User: The target is a lysophospholipase from Actinomycetes, possibly just one domain of it: MRICVIGDELTAGMGDARGLGWVGRVIARTPTEEPAFVAQLAVPHENTTELSARWETETQRRFTPMADNRLVLGLGATDLEEGLSLARSRLNLANILDGASSNRIACFVVGPPPRTDLDADTLAALSDAFADVCHRRHIPYVETFAPLRAHEQWHADVAASDGVHPGQAGYGLLAWLVLHNGWHSWLGLPEAG

The starting design is a 63-residue minibinder: MTPEQRALIQSIRMSLFLIEELIEAIEEDLKEGSERANRMVAEDIALIKKVIAAIEAKLRRLQ

Predicted starting complex, target first:
């Protein structure tokens, strides 16, 4: 199994003093019979237009044809910061997922966490748009916005950092959401009870 | 169970997971024993205490 994890600085675990991020914490709880290859391919502050332009070239260097190739997308809020329309964001994600499907790459998508410096209704709408693109394609989507926005430890962790990015606590909460929203099932593993 | 109670229980479960993660990190740091690791132990203990207080407040809201 080869897993490429792609997205922005949150996918890389930026700001986690433990150096794990949510990816490291999820993988540590993913028992496989044979070792999985996991590649981290994050680019800081990347929008879905930029992600759409690079994902295939970057992942091709890590994937092997006819292997069990898997793409995990960690989506952020940069589309809103850079003024992309919802229609553009939907199209960008659809193109990535359809391109992956054409190459027999299984996808798993993690939605954008909350940002206190961005309009909450607009970010909720972006998350809903990404969820719809995934659901129409039967691709797992982990909705993170609402549960993290409601969680005081997320807000405390971001405030203790730089006001934008979480630390170890926030990445732990992200990891829980991934683990409990289809991760093991997507890998064909028994549910972690 | 109401939707509000379900969301509150999920929030508590997320907090319990965080405590478990912090305990694992503390265990690893105590085995290492460096000055940096000992400072991280102290920070993680302080965070666990804050998380426990938040869980207690949420449990009162379920009553």
């Amino acid at each position: 199994m080869r897993i490429c994890v792609i997205g922005d600085e949150l996918t890389a675990g930026m700001g986690d003093a433990r150096g794990l991020g949510w990816v490291g914490r999820v993988i540590a709880r993913t028992p496989t019979e044979e070792p999985a290859f996991v590649a981290q391919l994050a680019v800081p502050h990347e929008n879905t237009t930029e992600l759409s332009a690079r994902w295939e070239t970057e992942t091709q260097r890590r994937f092997t044809p006819m292997a069990d190739n898997r793409l995990v997308l960690g989506l952020g809020a940069t589309d809103l910061e850079e003024g992309l329309s919802l229609a553009r964001s939907r199209l960008n994600l659809a193109n990535i997922l359809d391109g992956a499907s054409s190459n027999r790459i299984a996808c798993f998508v993690v939605g954008p966490p909350p940002r206190t410096d961005l309009d909450a209704d607009t970010l909720a709408a972006l998350s809903d748009a990404f969820a719809d693109v995934c659901h129409r394609r039967h691709i797992p989507y982990v909705e993170t916005f609402a549960p993290l926005r409601a969680h005081e430890q997320w807000h405390a962790d971001v405030a203790a950092s730089d006001g934008v990015h979480p630390g170890q606590a926030g990445y732990g909460l992200l990891a829980w959401l991934v683990l409990h929203n289809g991760w093991h099932s997507w890998l064909g593993l028994p549910e972690a009870g | 169970m109401t939707p509000e109670q379900r969301a509150l229980i999920q929030s508590i479960r997320m907090s319990l997971f965080l405590i478990e993660e912090l305990i694992e990190a503390i265990e690893e740091d105590l085995k290492e024993g460096s000055e940096r690791a000992n400072r991280m132990v102290a920070e993680d203990i302080a965070l666990i205490k804050k998380v426990i207080a938040a869980i207690e407040a949420k449990l009162r809201r379920l009553q």

Where does the binder sit?

Advisor: Its first helix lies across a mostly helical site. Binder M14 and F17 rest against a hydrophobic patch around target L173 and W176, while S11 and S15 hydrogen-bond to target loop residue H151. Binder E21, E24 and D29 form salt bridges with the target's R18, R25 and R29. From the second helix, D44 reaches target R18 and Q168, and K58 pairs with target E152. All structures and binding outcomes here are computer predictions, not measurements.

User: What does M14F+S15N+E21R do to the binder?

Advisor: The modelled interaction gets much weaker, and the binder has no reliable placement. In the starting design, M14 nestles among target H151, L173, W176 and L177, S15 bonds to H151, and E21 pairs with R25 and R29. An arginine facing those arginines could be repelled, but the three changes cannot be separated.

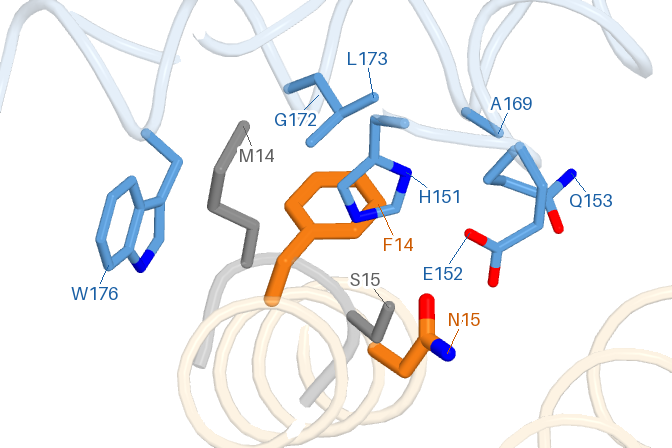
M14F and S15N near target H151, L173 and W176, with old side chains gray, new ones orange and target residues blue. Dashes in these pictures mark polar contacts in a single prediction; the discussion ignores those that don't recur across predictions.

User: And M14V+A25E+K50S?

Advisor: Again the modelled interaction is far weaker, with no dependable pose. Short, branched valine may not reach as far into the hydrophobic patch as M14. The design also alters A25, which lies against target R18, and K50, which only grazes target Q153, so the cause is uncertain.

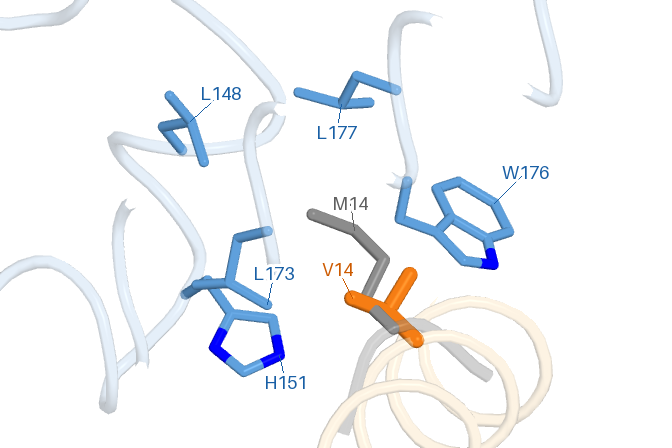
M14V beside target H151, L173, W176 and L177.

User: What about F17L alone?

Advisor: It greatly weakens the modelled interaction. Binder F17 spreads over target R29, G172, A175, W176 and L179, whereas the leucine version cannot be placed with confidence. Leucine is hydrophobic too, so that property alone is evidently not enough in this setting.

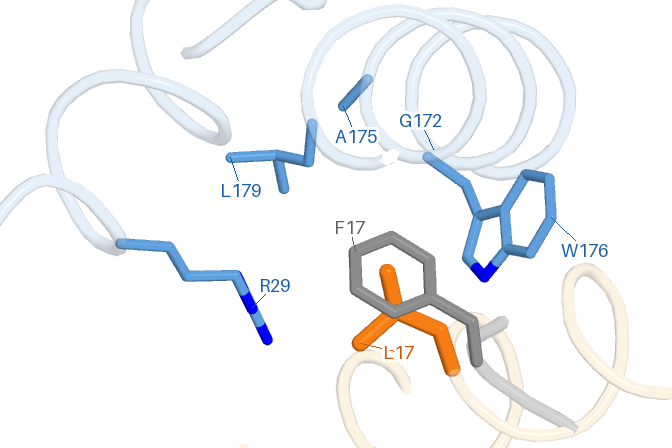
F17L among target R29, G172, W176 and L179.

User: How does S15A+F17Y+K58R fare?

Advisor: The modelled interaction falls off sharply, leaving no trustworthy pose. Alanine cannot make the side-chain hydrogen bond from S15 to target H151, tyrosine adds a hydroxyl beside a largely nonpolar surface, and arginine changes the geometry of the charge facing target E152. Any of these could contribute.

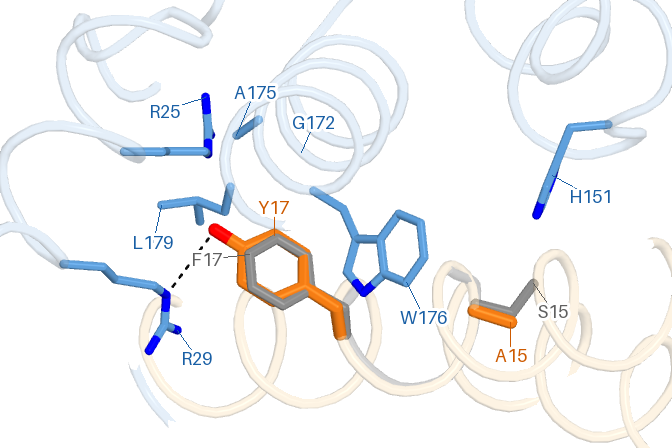
F17Y and S15A with target R29, H151 and W176.

User: What happens with R13Q+F17L+K58R?

Advisor: A much weaker modelled interaction results, again without a settled placement. The changes affect R13, which leans on target W176, and K58, the partner of target E152. Since F17L does similar damage alone, little can be learned about the other two.

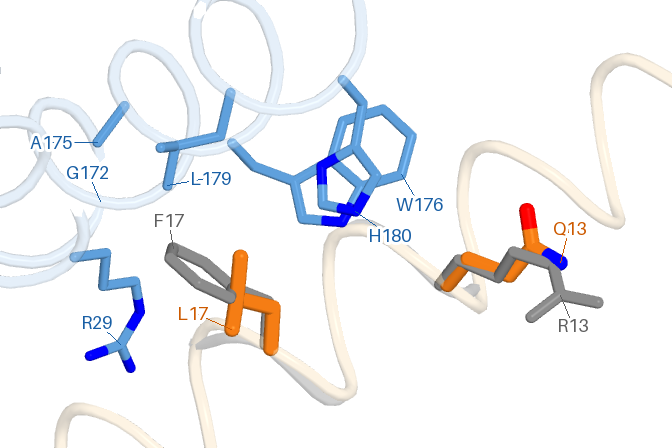
F17L and R13Q around target R29, W176 and L179.

User: And S11V+F17Y+D44S?

Advisor: The modelled interaction gets weaker. On the first helix, V11 touches target A150 and H151 but lacks the backbone hydrogen bond S11 makes to H151. Y17 keeps target R29, G172 and W176 while losing A175 and L179. On the second helix, S44 only brushes target R18 and Q168, giving up the salt bridge and hydrogen bond of D44. The loss may be shared among all three.

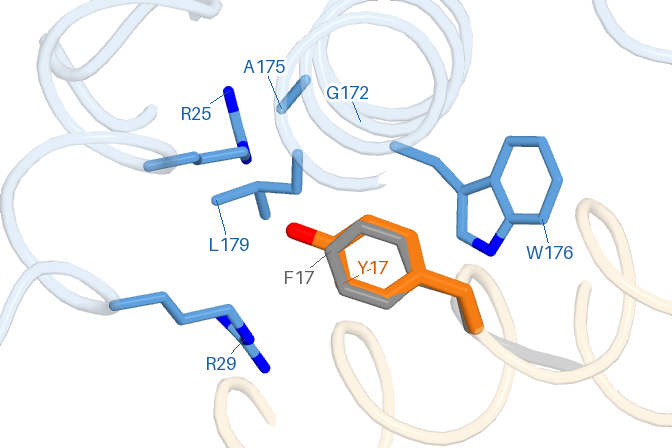
F17Y beside target R29, G172, A175, W176 and L179.

User: What comes of M14F+L47Q+K58N?

Advisor: They weaken the modelled interaction. Binder F14 still meets target H151, L173 and W176, but trades L177 for Q153. N58 loses the salt bridge to target E152, and position 47 stays marginal. The bonds from S11 and S15 to H151 also vanish, as does the contact of R13 with W176. The rigid ring may displace this end of the helix, though it is not tested alone.

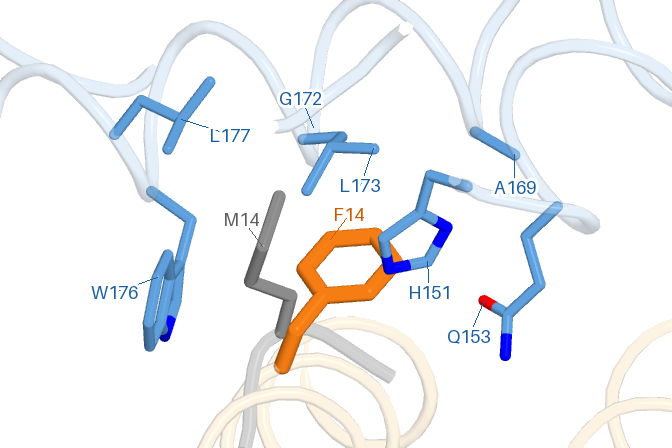
M14F among target H151, Q153, L173, W176 and L177.

User: What does M40V do?

Advisor: The modelled interaction is essentially unchanged. M40, on the second helix, only skims target A17 and R18, and valine makes no lasting contact. R18 swaps binder D44 for E28 as a salt-bridge partner, which may be an even trade. The starting design remains the running best.

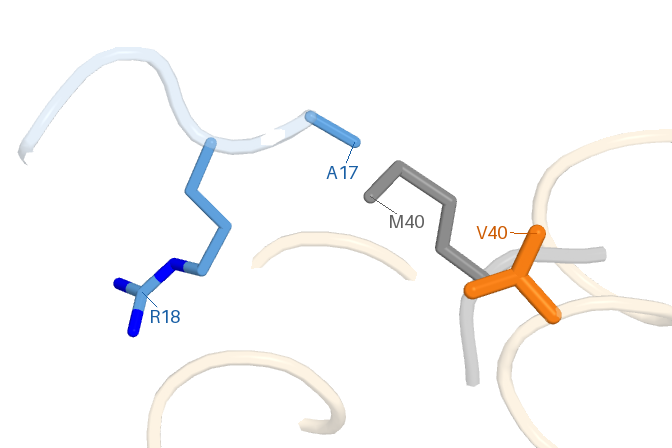
M40V near target A17 and R18.

User: And L22M?

Advisor: It leaves the modelled interaction about level and is not kept. Either side chain at this first-helix position only grazes target Q168. Binder L18 picks up a contact with target G172, without a clear benefit.

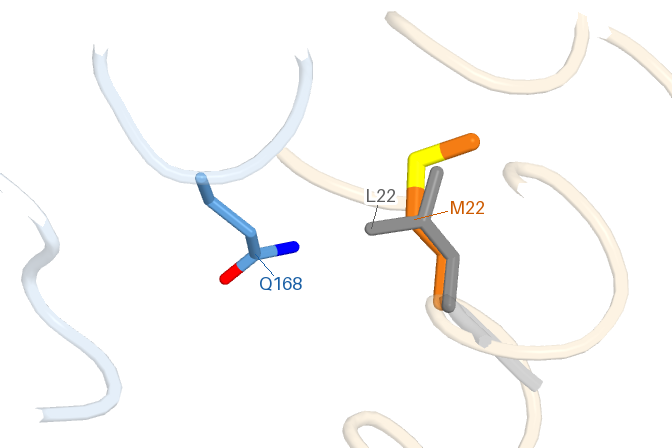
L22M next to target Q168.

User: How about L18F?

Advisor: The modelled interaction weakens. Binder L18 sits against target Q153 and A169, and phenylalanine keeps only A169. Binder D44 also loses its links to target R18 and Q168, suggesting that the bulkier ring disturbs how the second helix sits.

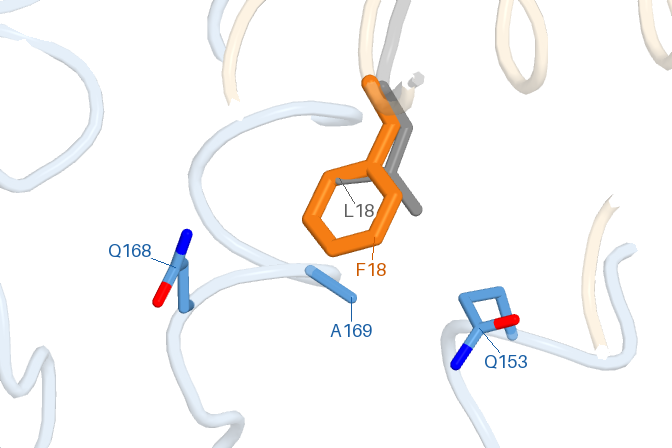
L18F with target Q153, Q168 and A169.

User: What is the effect of D44N?

Advisor: The modelled interaction gets stronger, and this design becomes the running best. Asparagine keeps the hydrogen bond to target Q168 but gives up the salt bridge to R18, which now pairs with binder E28. A neutral amide may suit this spot because it still reaches Q168, as serine hardly does, without adding another negative charge. The swap of R18 partners is unlikely to be the whole explanation, since M40V produces it too.

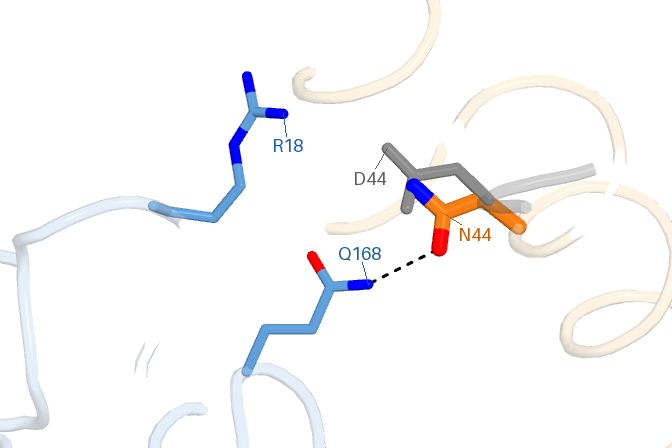
D44N beside target R18 and Q168.

User: Building on D44N, what does F17G+E21Q+A54G do?

Advisor: The modelled interaction becomes much stronger, so all three changes join the running best. G17 gives up the ring's broad contact and only brushes target W176. Q21 loses the salt bridges to target R25 and R29, but lies against R29 and G172 and hydrogen-bonds to the G172 backbone. G54 largely lets go of target E152. Elsewhere, binder M14 gains target P147, and binder R36 bonds to the backbone of target A17.

Removing the ring may let the helix settle differently and open G172 to the glutamine, which leucine beside E21 would not achieve. That is an inference, as no design isolates any of these changes.

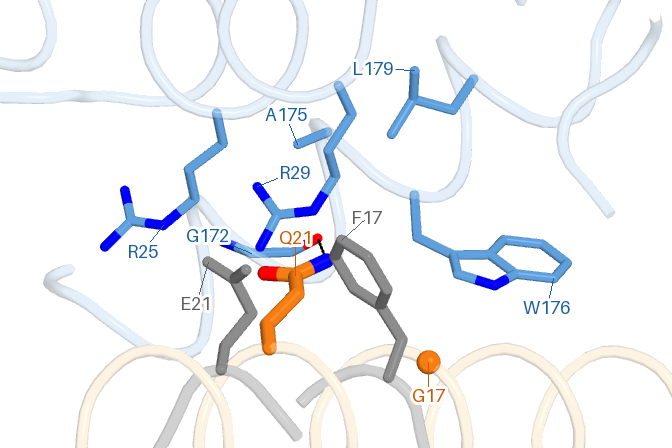
E21Q and F17G with target R25, R29, G172 and W176.

User: What does S11K+E24M+E28H do from there?

Advisor: It makes the modelled interaction far weaker than in the running best. K11 keeps the backbone bond to target H151 and adds contacts with A150 and H151, including a hydrogen bond to the A150 backbone. However, M24 merely rests against target R29 and H28 hardly reaches target R18, so both salt bridges go. Losing those charge pairs is a plausible cause, though the lysine may contribute.

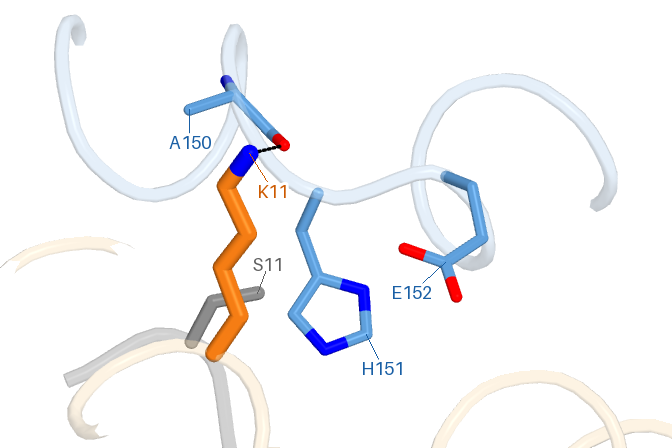
S11K near target A150, H151 and E152.

User: And K50I?

Advisor: There is no real change in the modelled interaction, so K50 stays. On the second helix, lysine skims target Q153 and A156, and isoleucine skims only Q153. The position seems too peripheral for a hydrophobic side chain to help.

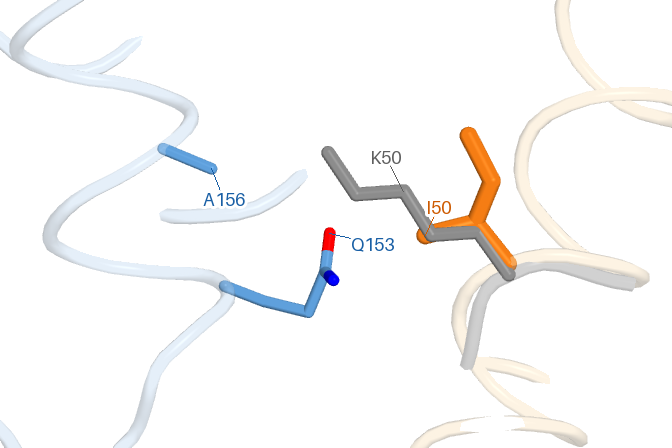
K50I beside target Q153 and A156.

User: What about M14H+G17Y+D29W?

Advisor: The modelled interaction is greatly weakened, and no convincing pose emerges. Histidine puts a polar ring where M14 meets target P147, H151, L173, W176 and L177. Tyrosine restores bulk at 17, possibly crowding Q21, and tryptophan removes the charge that pairs D29 with target R18. Their separate effects are unknown.

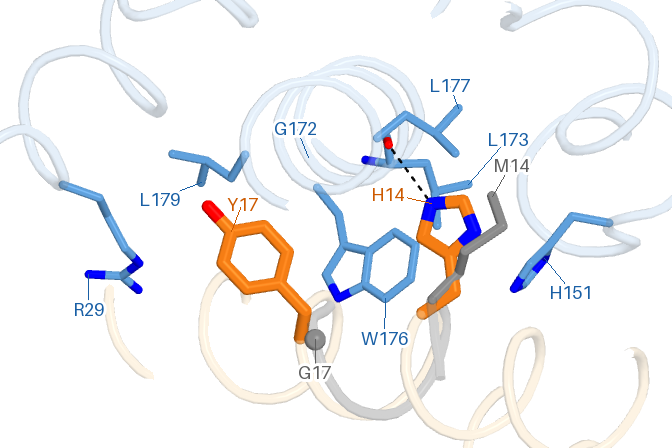
M14H and G17Y with target R29, H151, L173 and W176.

User: How does R13M+G17A+D29N turn out?

Advisor: The modelled interaction comes out weaker. M13 rests on target W176 as R13 does, and A17 of the binder touches it more fully than glycine. Neutral N29 loses the salt bridge to target R18. Binder Q21 gains a hydrogen bond to target R25, but the M14 contact with P147 and the R36 bond to target A17 disappear. The lost charge or a small shift caused by the added methyl could be responsible.

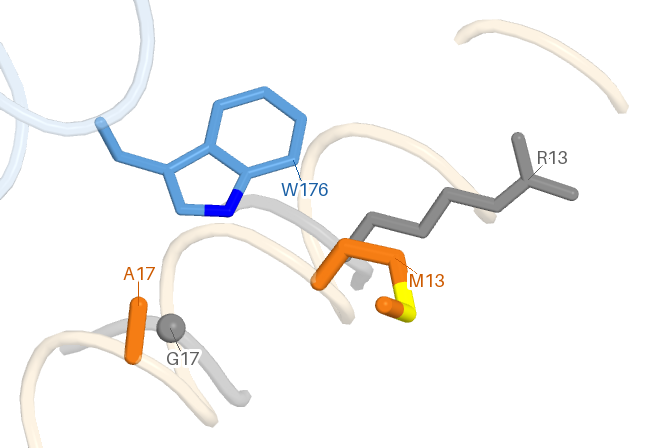
R13M and G17A against target W176.

User: Which design is best overall?

Advisor: The one carrying F17G+E21Q+D44N+A54G, which has a confidently predicted interface and a much stronger modelled interaction than the start: MTPEQRALIQSIRMSLGLIEQLIEAIEEDLKEGSERANRMVAENIALIKKVIAGIEAKLRRLQ

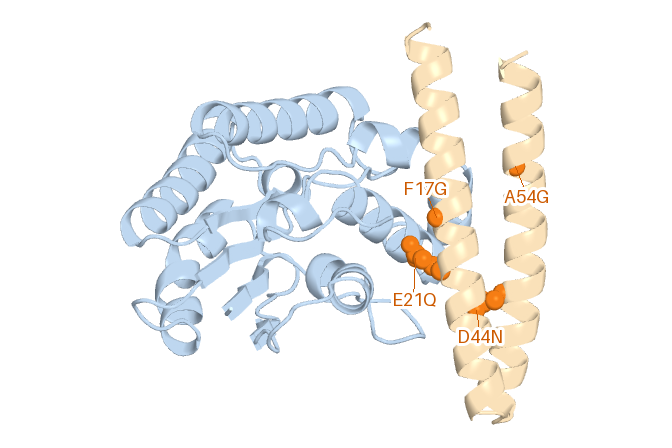
The whole final complex, with the target pale blue, the binder pale orange and side chains that differ from the start as orange spheres.

User: What does this target want from a binder?

Advisor: The predictions favor a flexible hydrophobic side chain, M14, in the patch formed by target P147, H151, L173, W176 and L177. Every design replacing it has a weaker modelled interaction, although each carries other changes. Around it, binder S11 and S15 bond to H151, R13 leans on W176, and L18 fits target Q153, A169 and L173.

They also favor acids at binder 24, 28 and 29, facing target R29 and R18, with neutral amides at 21 and 44 for hydrogen bonds to the target's G172 backbone and Q168. The evidence for N44 is direct, while Q21 is supported only together with G17 and G54. Binder R36 and K58 add polar links to target A17 and E152.

The predictions argue against leucine at 17 in the starting design and phenylalanine at 18 and, less directly, against refilling position 17 once Q21 is present or removing the acids at 24, 28 and 29. The substitutions tried at binder 22, 40 and 50 make little predicted difference.